Biochemist: The target is UPF0235 protein ENJ46_01655 from Robiginitomaculaceae, or possibly one domain of it: MAMPANPKDSPLQKAWRTDKEGVLLRIYLTPKASMDKVGEVFEHPSGAVIKASVRALPDKGKANQAIIKLLSKEFRRPKTSLDLVSGMQSRVKTVRFNGNSTEIAKLFEKRFLSGGLV

The starting design is a 63-residue minibinder: PRFPSPEARAAWQAARQRFFDRHYPRYRAAAERRNGGRPLSPLQKERLDAEASRLFAEWYRRQ

Predicted starting complex, target first:
Amino acid sequence: MAMPANPKDSPLQKAWRTDKEGVLLRIYLTPKASMDKVGEVFEHPSGAVIKASVRALPDKGKANQAIIKLLSKEFRRPKTSLDLVSGMQSRVKTVRFNGNSTEIAKLFEKRFLSGGLV
Amino acid sequence: PRFPSPEARAAWQAARQRFFDRHYPRYRAAAERRNGGRPLSPLQKERLDAEASRLFAEWYRRQ
């Protein structure tokens, strides 16, 4: 992947996409980290992801629970509205945020896109 | 998601965790053998996880 010479020469890749039940967010999770943190967009070989870290051990159930809790807090959405769709054993995970897709996508745009309002 | 209760959702999640704990090492070993004994690439790991998730869903429906 080469850096674009001009922003208009490379489409902005999103780490999320809408579906009929809400928005799917792709995460690259680092467990056993020094802090719980939602980071920024990162180009992974499998596509764009949001980097995140959790202090929880890589024990599969614990890290998966921790990322749901972290995302719930970051976006002020109930934990029960978030589902781990894939990535039970992978650092690359897909989490569905159930709810109004337009509303949720705006939250992600505000948080992750460089077009933040000034 | 279409769980009739919070208890049903929790049971499903626990069953999925147990399924992965019990079966995923075997799926990974088989995939590595097909990969010439080499470690899986990041993309191959993601595909394997997605396949294991589908197998869990099929297994769970038959309960």

Where does it sit?

Structural biologist: Two binder helices lie against a site made mostly of strands and loops. The first runs along target residues Thr80 to Gln89, and the second reaches the Gly87–Ser90 loop, Ser46 and Arg26. The structures and every effect on binding come from computation, not experiment. Each step is compared with the parent, the best design so far.

Biochemist: The first step pairs R9N with Y24D. What do the original residues touch?

Structural biologist: In the first helix, Arg9 rests against target Thr80, hydrogen-bonds to the Leu82 backbone and forms a salt bridge with Asp83. Tyr24 lies against target Gln89. The pair is predicted to impair binding severely, leaving no reliable placement. Both replacements are shorter and may fall short of those partners.

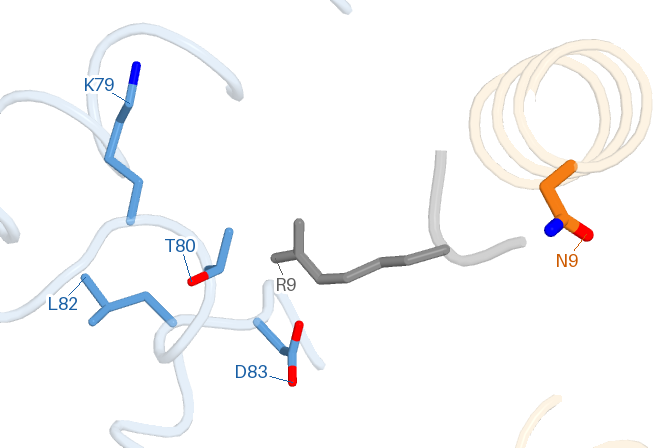
R9N overlaid on the parent's pose near Thr80, Leu82 and Asp83, with the old side chain gray, the new one orange and target residues blue. Only one of the repeated predictions is pictured each time, with dashes for its possible hydrogen bonds; the description keeps to bonds found in a majority of the models.

Biochemist: What about Q17L with D21I?

Structural biologist: Gln17 contacts target Lys60, while Asp21 grazes Lys60 and Gln89. Predicted affinity decreases sharply, and the pose becomes uncertain. Hydrophobic side chains may suit these polar neighbors poorly.

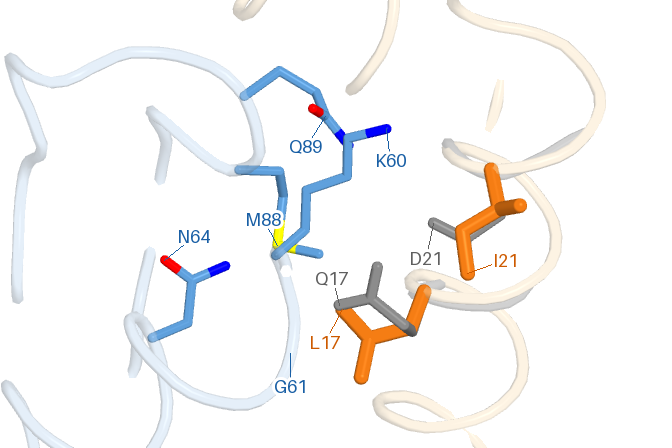
Q17L and D21I overlaid on the parent's pose near target Lys60, Met88 and Gln89.

Biochemist: And Y24S with E46I?

Structural biologist: Tyr24 meets target Gln89. In the second helix, Glu46 pairs with target Arg26, hydrogen-bonds to Ser46 and touches Val92. This is predicted to be very harmful, with no dependable pose. An aromatic ring and a salt bridge go together, so either could matter.

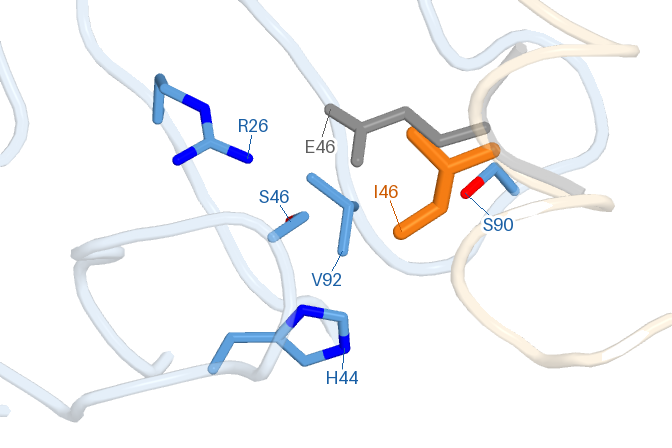
E46I overlaid on the parent's pose near target Arg26, Ser46 and Val92.

Biochemist: Next come P42T and S53T.

Structural biologist: Both are in the second helix, where Pro42 brushes target His44 and Ser53 skims Val85 and Ser86. The step is predicted to improve binding and becomes the parent. Thr42 sits more firmly against His44, while Thr53 only grazes Val85. The closer His44 contact may explain the gain, though neither edit is isolated.

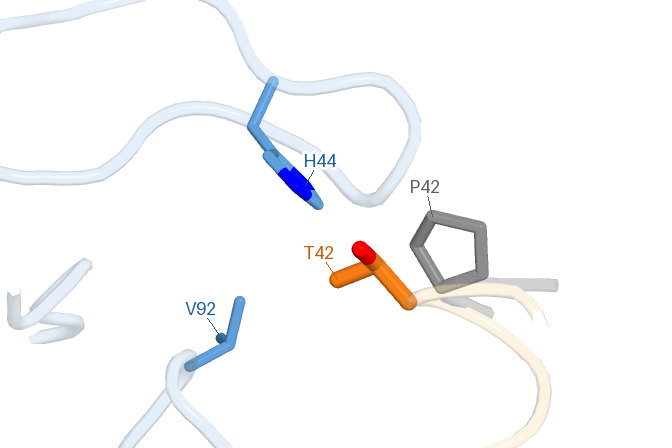
P42T beside target His44 and Val92.

Biochemist: What happens with P1D and F20R?

Structural biologist: Pro1, in the opening loop, has no lasting contact, whereas Phe20 in the first helix leans on target Met88 and Gln89. Predicted affinity decreases greatly, and no convincing complex emerges. Putting a charge where a ring meets methionine is the likelier cause.

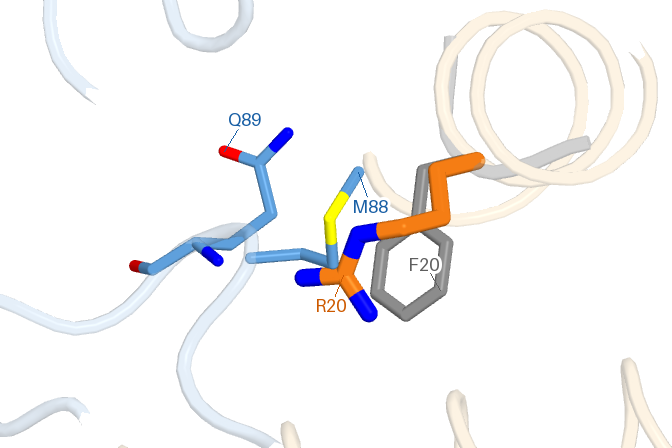
F20R overlaid on the parent's pose near target Met88 and Gln89.

Biochemist: How does E46Y fare alone?

Structural biologist: Glu46 still engages target Arg26, Ser46 and Val92. Tyrosine is predicted to be helpful, and it is carried forward. It lies against Ser46 and Val92, and binder Leu43 gains contact with target Pro45 and Ser46. The broader packing apparently outweighs the lost salt bridge and hydrogen bond.

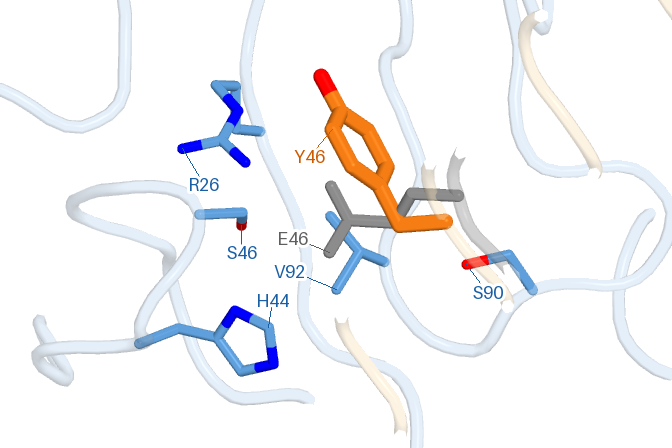
E46Y among target Arg26, Ser46 and Val92.

Biochemist: Then Q17N with T42D?

Structural biologist: In this parent, Gln17 rests on target Met88 and Thr42 hydrogen-bonds to His44. Predicted affinity increases, and both edits are kept. Asn17 has only a faint contact with Met88, while Asp42 turns to target Tyr28, nestling against it and forming a hydrogen bond. A carboxylate is a good acceptor for a tyrosine hydroxyl, which may account for the gain.

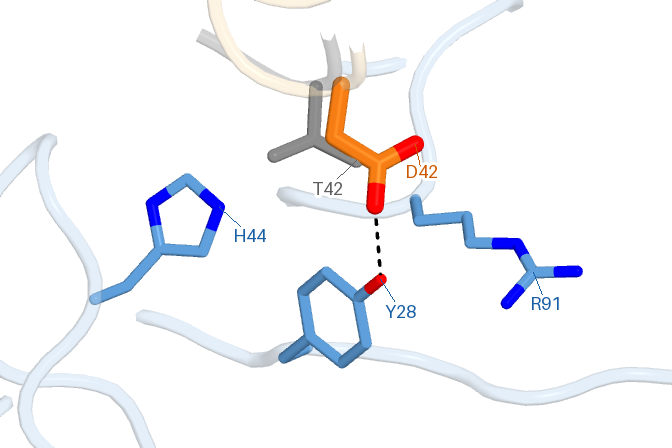
T42D near target Tyr28, His44 and Arg91.

Biochemist: What does Y24L do?

Structural biologist: Tyr24 lies against target Gln89. Leucine is predicted to impair binding badly. It still reaches Gln89, but binder Phe20 and Asp49 lose their packing there, and Arg9 loses its packing on target Thr80. The ring may help seat the binder in a way leucine cannot.

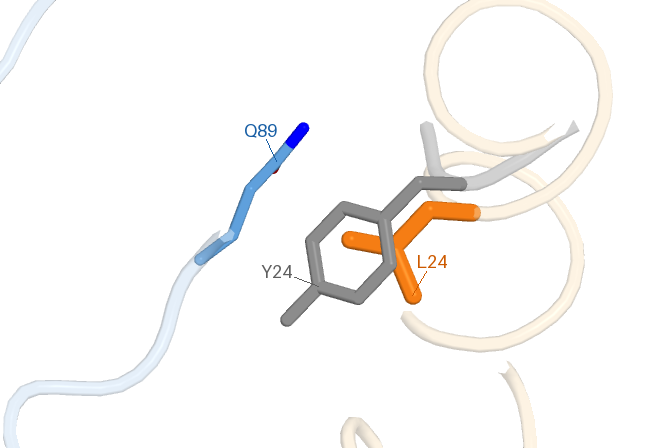
Y24L beside target Gln89.

Biochemist: And R9L with F20H?

Structural biologist: Arg9 engages target Thr80, Leu82 and Asp83, and Phe20 covers Met88 and Gln89. The combination is predicted to be highly harmful, with the binder's position unresolved. Leucine cannot make arginine's polar bonds, and histidine is a more polar partner for methionine, so both are suspects.

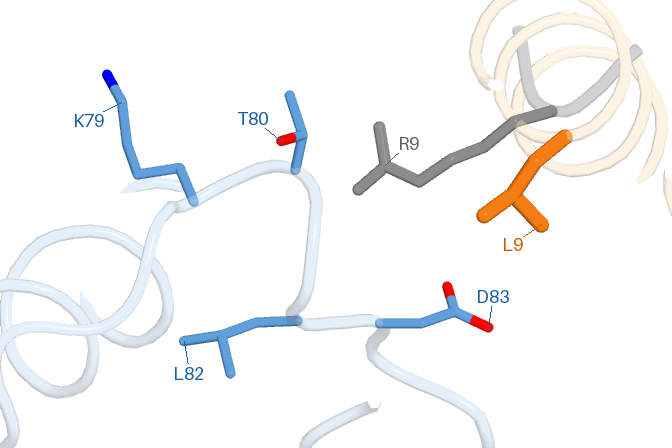
R9L near target Thr80, Leu82 and Asp83.

Biochemist: What about D42T together with K45E?

Structural biologist: Asp42 bonds to target Tyr28, and Lys45, also in the second helix, just brushes Ser90. Predicted affinity decreases steeply, without a trustworthy pose. Both edits make their positions differ in charge from the parent, and this pair cannot separate their effects.

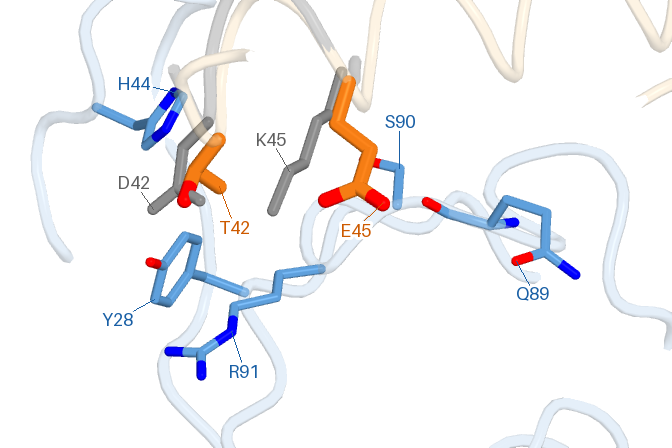
D42T and K45E overlaid on the parent's pose near target Tyr28, Gln89 and Ser90.

Biochemist: And K45E by itself?

Structural biologist: Lys45 has only that light touch on target Ser90. Yet the edit is predicted to impair binding severely, again with no settled placement. The contacts don't explain this. An acid near binder Asp42 and Asp49 might cause repulsion within the helix.

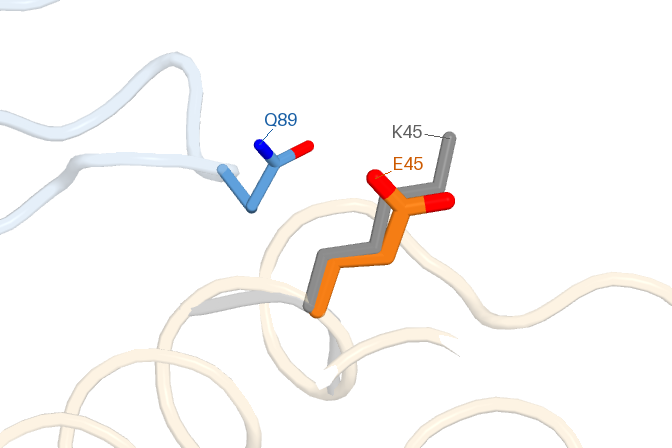
K45E overlaid on the parent's pose near target Gln89.

Biochemist: Now R16F with D49E.

Structural biologist: Arg16, in the first helix, hydrogen-bonds to the target's Leu84 backbone and lies along Met88. Asp49, in the second, bonds to the backbone of Gly87, Met88 and Gln89 and touches Ser90. Predicted affinity decreases drastically, and the docking is uncertain. Phenylalanine cannot supply arginine's hydrogen bond, and glutamate may be too long for the loop.

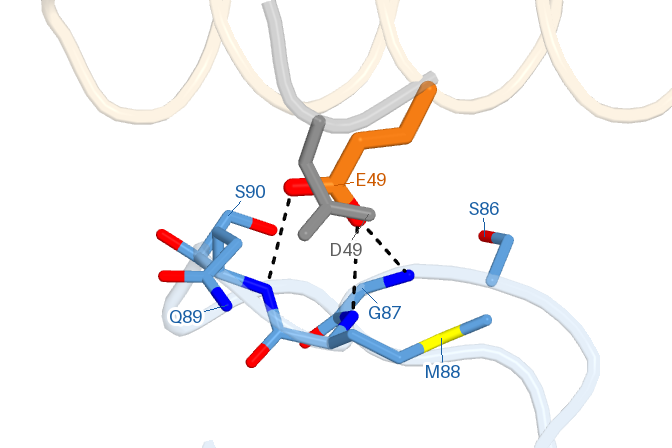
D49E at the target loop from Ser86 to Ser90.

Biochemist: How about L43Y and T53V?

Structural biologist: Leu43 sits against target Pro45 and Ser46, while Thr53 skims Val85 and Ser86. Together they are predicted to be very harmful, yielding no credible pose. Tyrosine may crowd the target loop, though losing the threonine hydroxyl could also count.

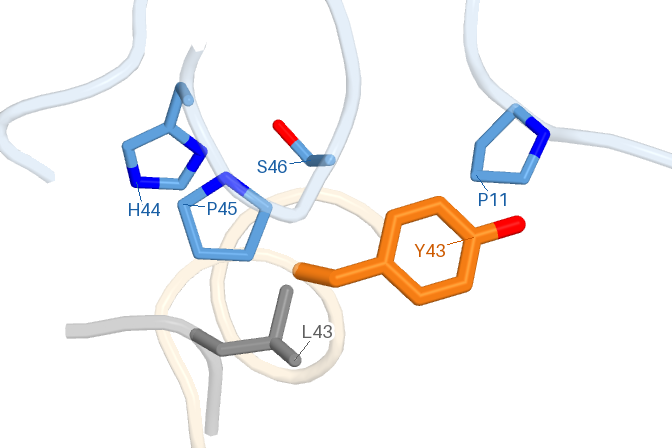
L43Y near target His44, Pro45 and Ser46.

Biochemist: What does D42T do on its own?

Structural biologist: Asp42 holds target Tyr28 through packing and a hydrogen bond. Going back to threonine is predicted to impair binding heavily, and the pose becomes unreliable. That supports a role for the carboxylate. Threonine served in earlier parents with Gln17, however, so its cost seems to depend on context.

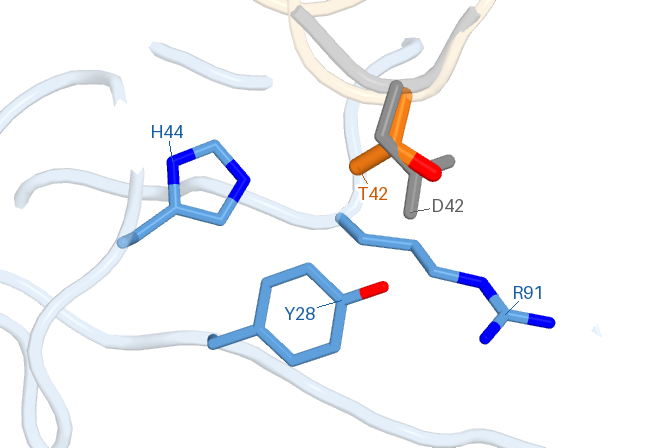
D42T overlaid on the parent's pose near target Tyr28, His44 and Arg91.

Biochemist: And W12M?

Structural biologist: Trp12, in the first helix, only grazes target Leu84. Predicted affinity decreases markedly, and Met12 makes no lasting contact. Binder Arg9 trades its backbone bond to target Leu82 for one to Thr80, Leu43 leaves target Ser46, and Phe3 reaches target Glu21. These shifts suggest that the bulky ring helps position the binder.

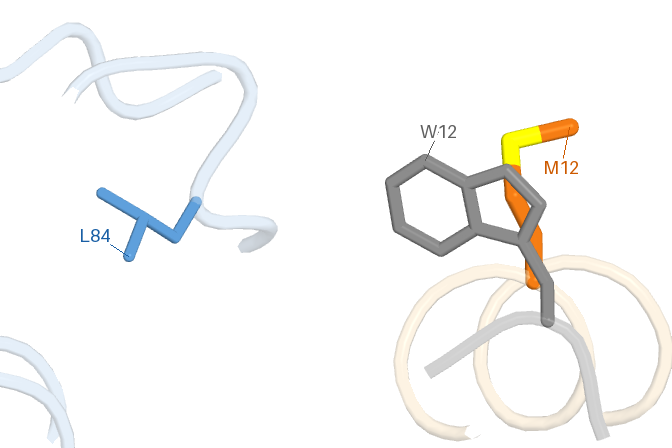
W12M beside target Leu84.

Biochemist: What about R2K with D42T?

Structural biologist: Arg2, in the opening loop, forms a salt bridge with target Glu21 while lying near the like-charged Arg96. Asp42 bonds to target Tyr28. The step is predicted to be strongly harmful, with no clear binding mode. D42T alone does much the same, so this says little about lysine.

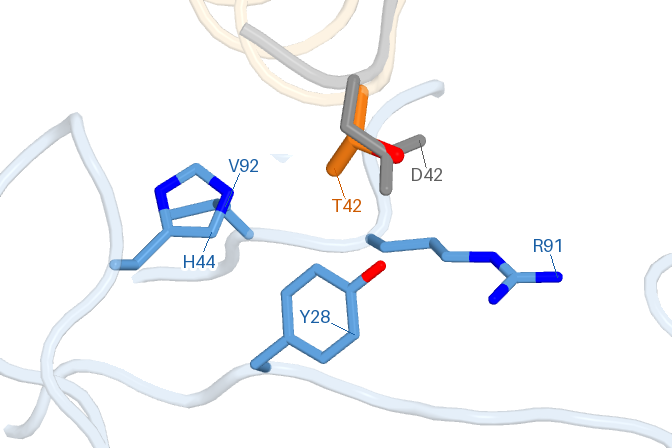
D42T overlaid on the parent's pose near target Tyr28, His44 and Arg91.

Biochemist: And P1A with R16L?

Structural biologist: Pro1 has no stable partner, while Arg16 engages the target's Leu84 backbone and Met88. Predicted affinity decreases substantially. Ala1 brushes target Glu21 and Arg96, and Leu16 rests against Val85 and Met88 without the hydrogen bond. Hydrophobic contact probably cannot replace that bond, though the edits are not separated.

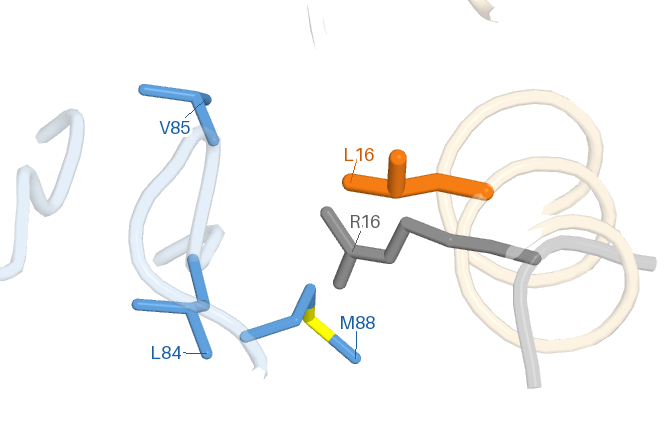
R16L among target Leu84, Val85 and Met88.

Biochemist: Which design is best overall?

Structural biologist: The one carrying Q17N, P42D, E46Y and S53T. It is predicted to bind far better than the start, with a confidently modelled interface: PRFPSPEARAAWQAARNRFFDRHYPRYRAAAERRNGGRPLSDLQKYRLDAEATRLFAEWYRRQ

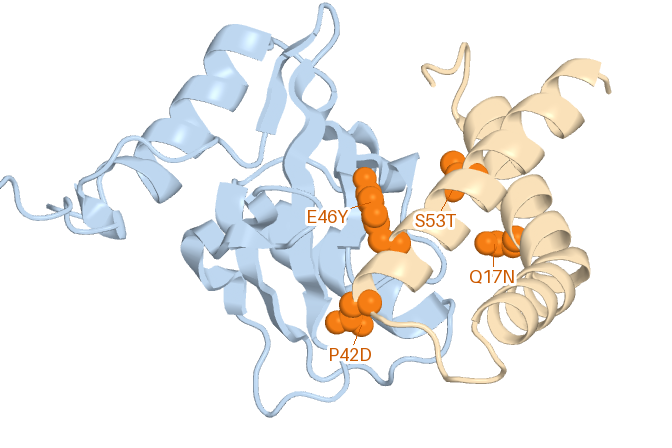
The final complex, with the target pale blue, the binder pale orange and side chains that differ from the start as orange spheres.

Biochemist: So what does this target want from a binder?

Structural biologist: The predictions favor polar anchors on the target's exposed backbone, flanked by rings. In the first helix, that means Arg9 at target Leu82 and Asp83, Arg16 at Leu84, and aromatic residues at binder positions 20 and 24 against Met88 and Gln89. In the second, it means a short acid at 49 for the Gly87–Gln89 backbone, Asp42 for target Tyr28, Leu43 by Pro45, and Tyr46 against Ser46 and Val92. The cases for binder positions 9, 16, 20, 43 and 49 rest on contacts and paired edits only.

Single edits argue against leucine at 24, methionine at 12, glutamate at 45 and, in this design, threonine at 42. The predictions thus also favor keeping Trp12 and Lys45, although they hardly touch the target.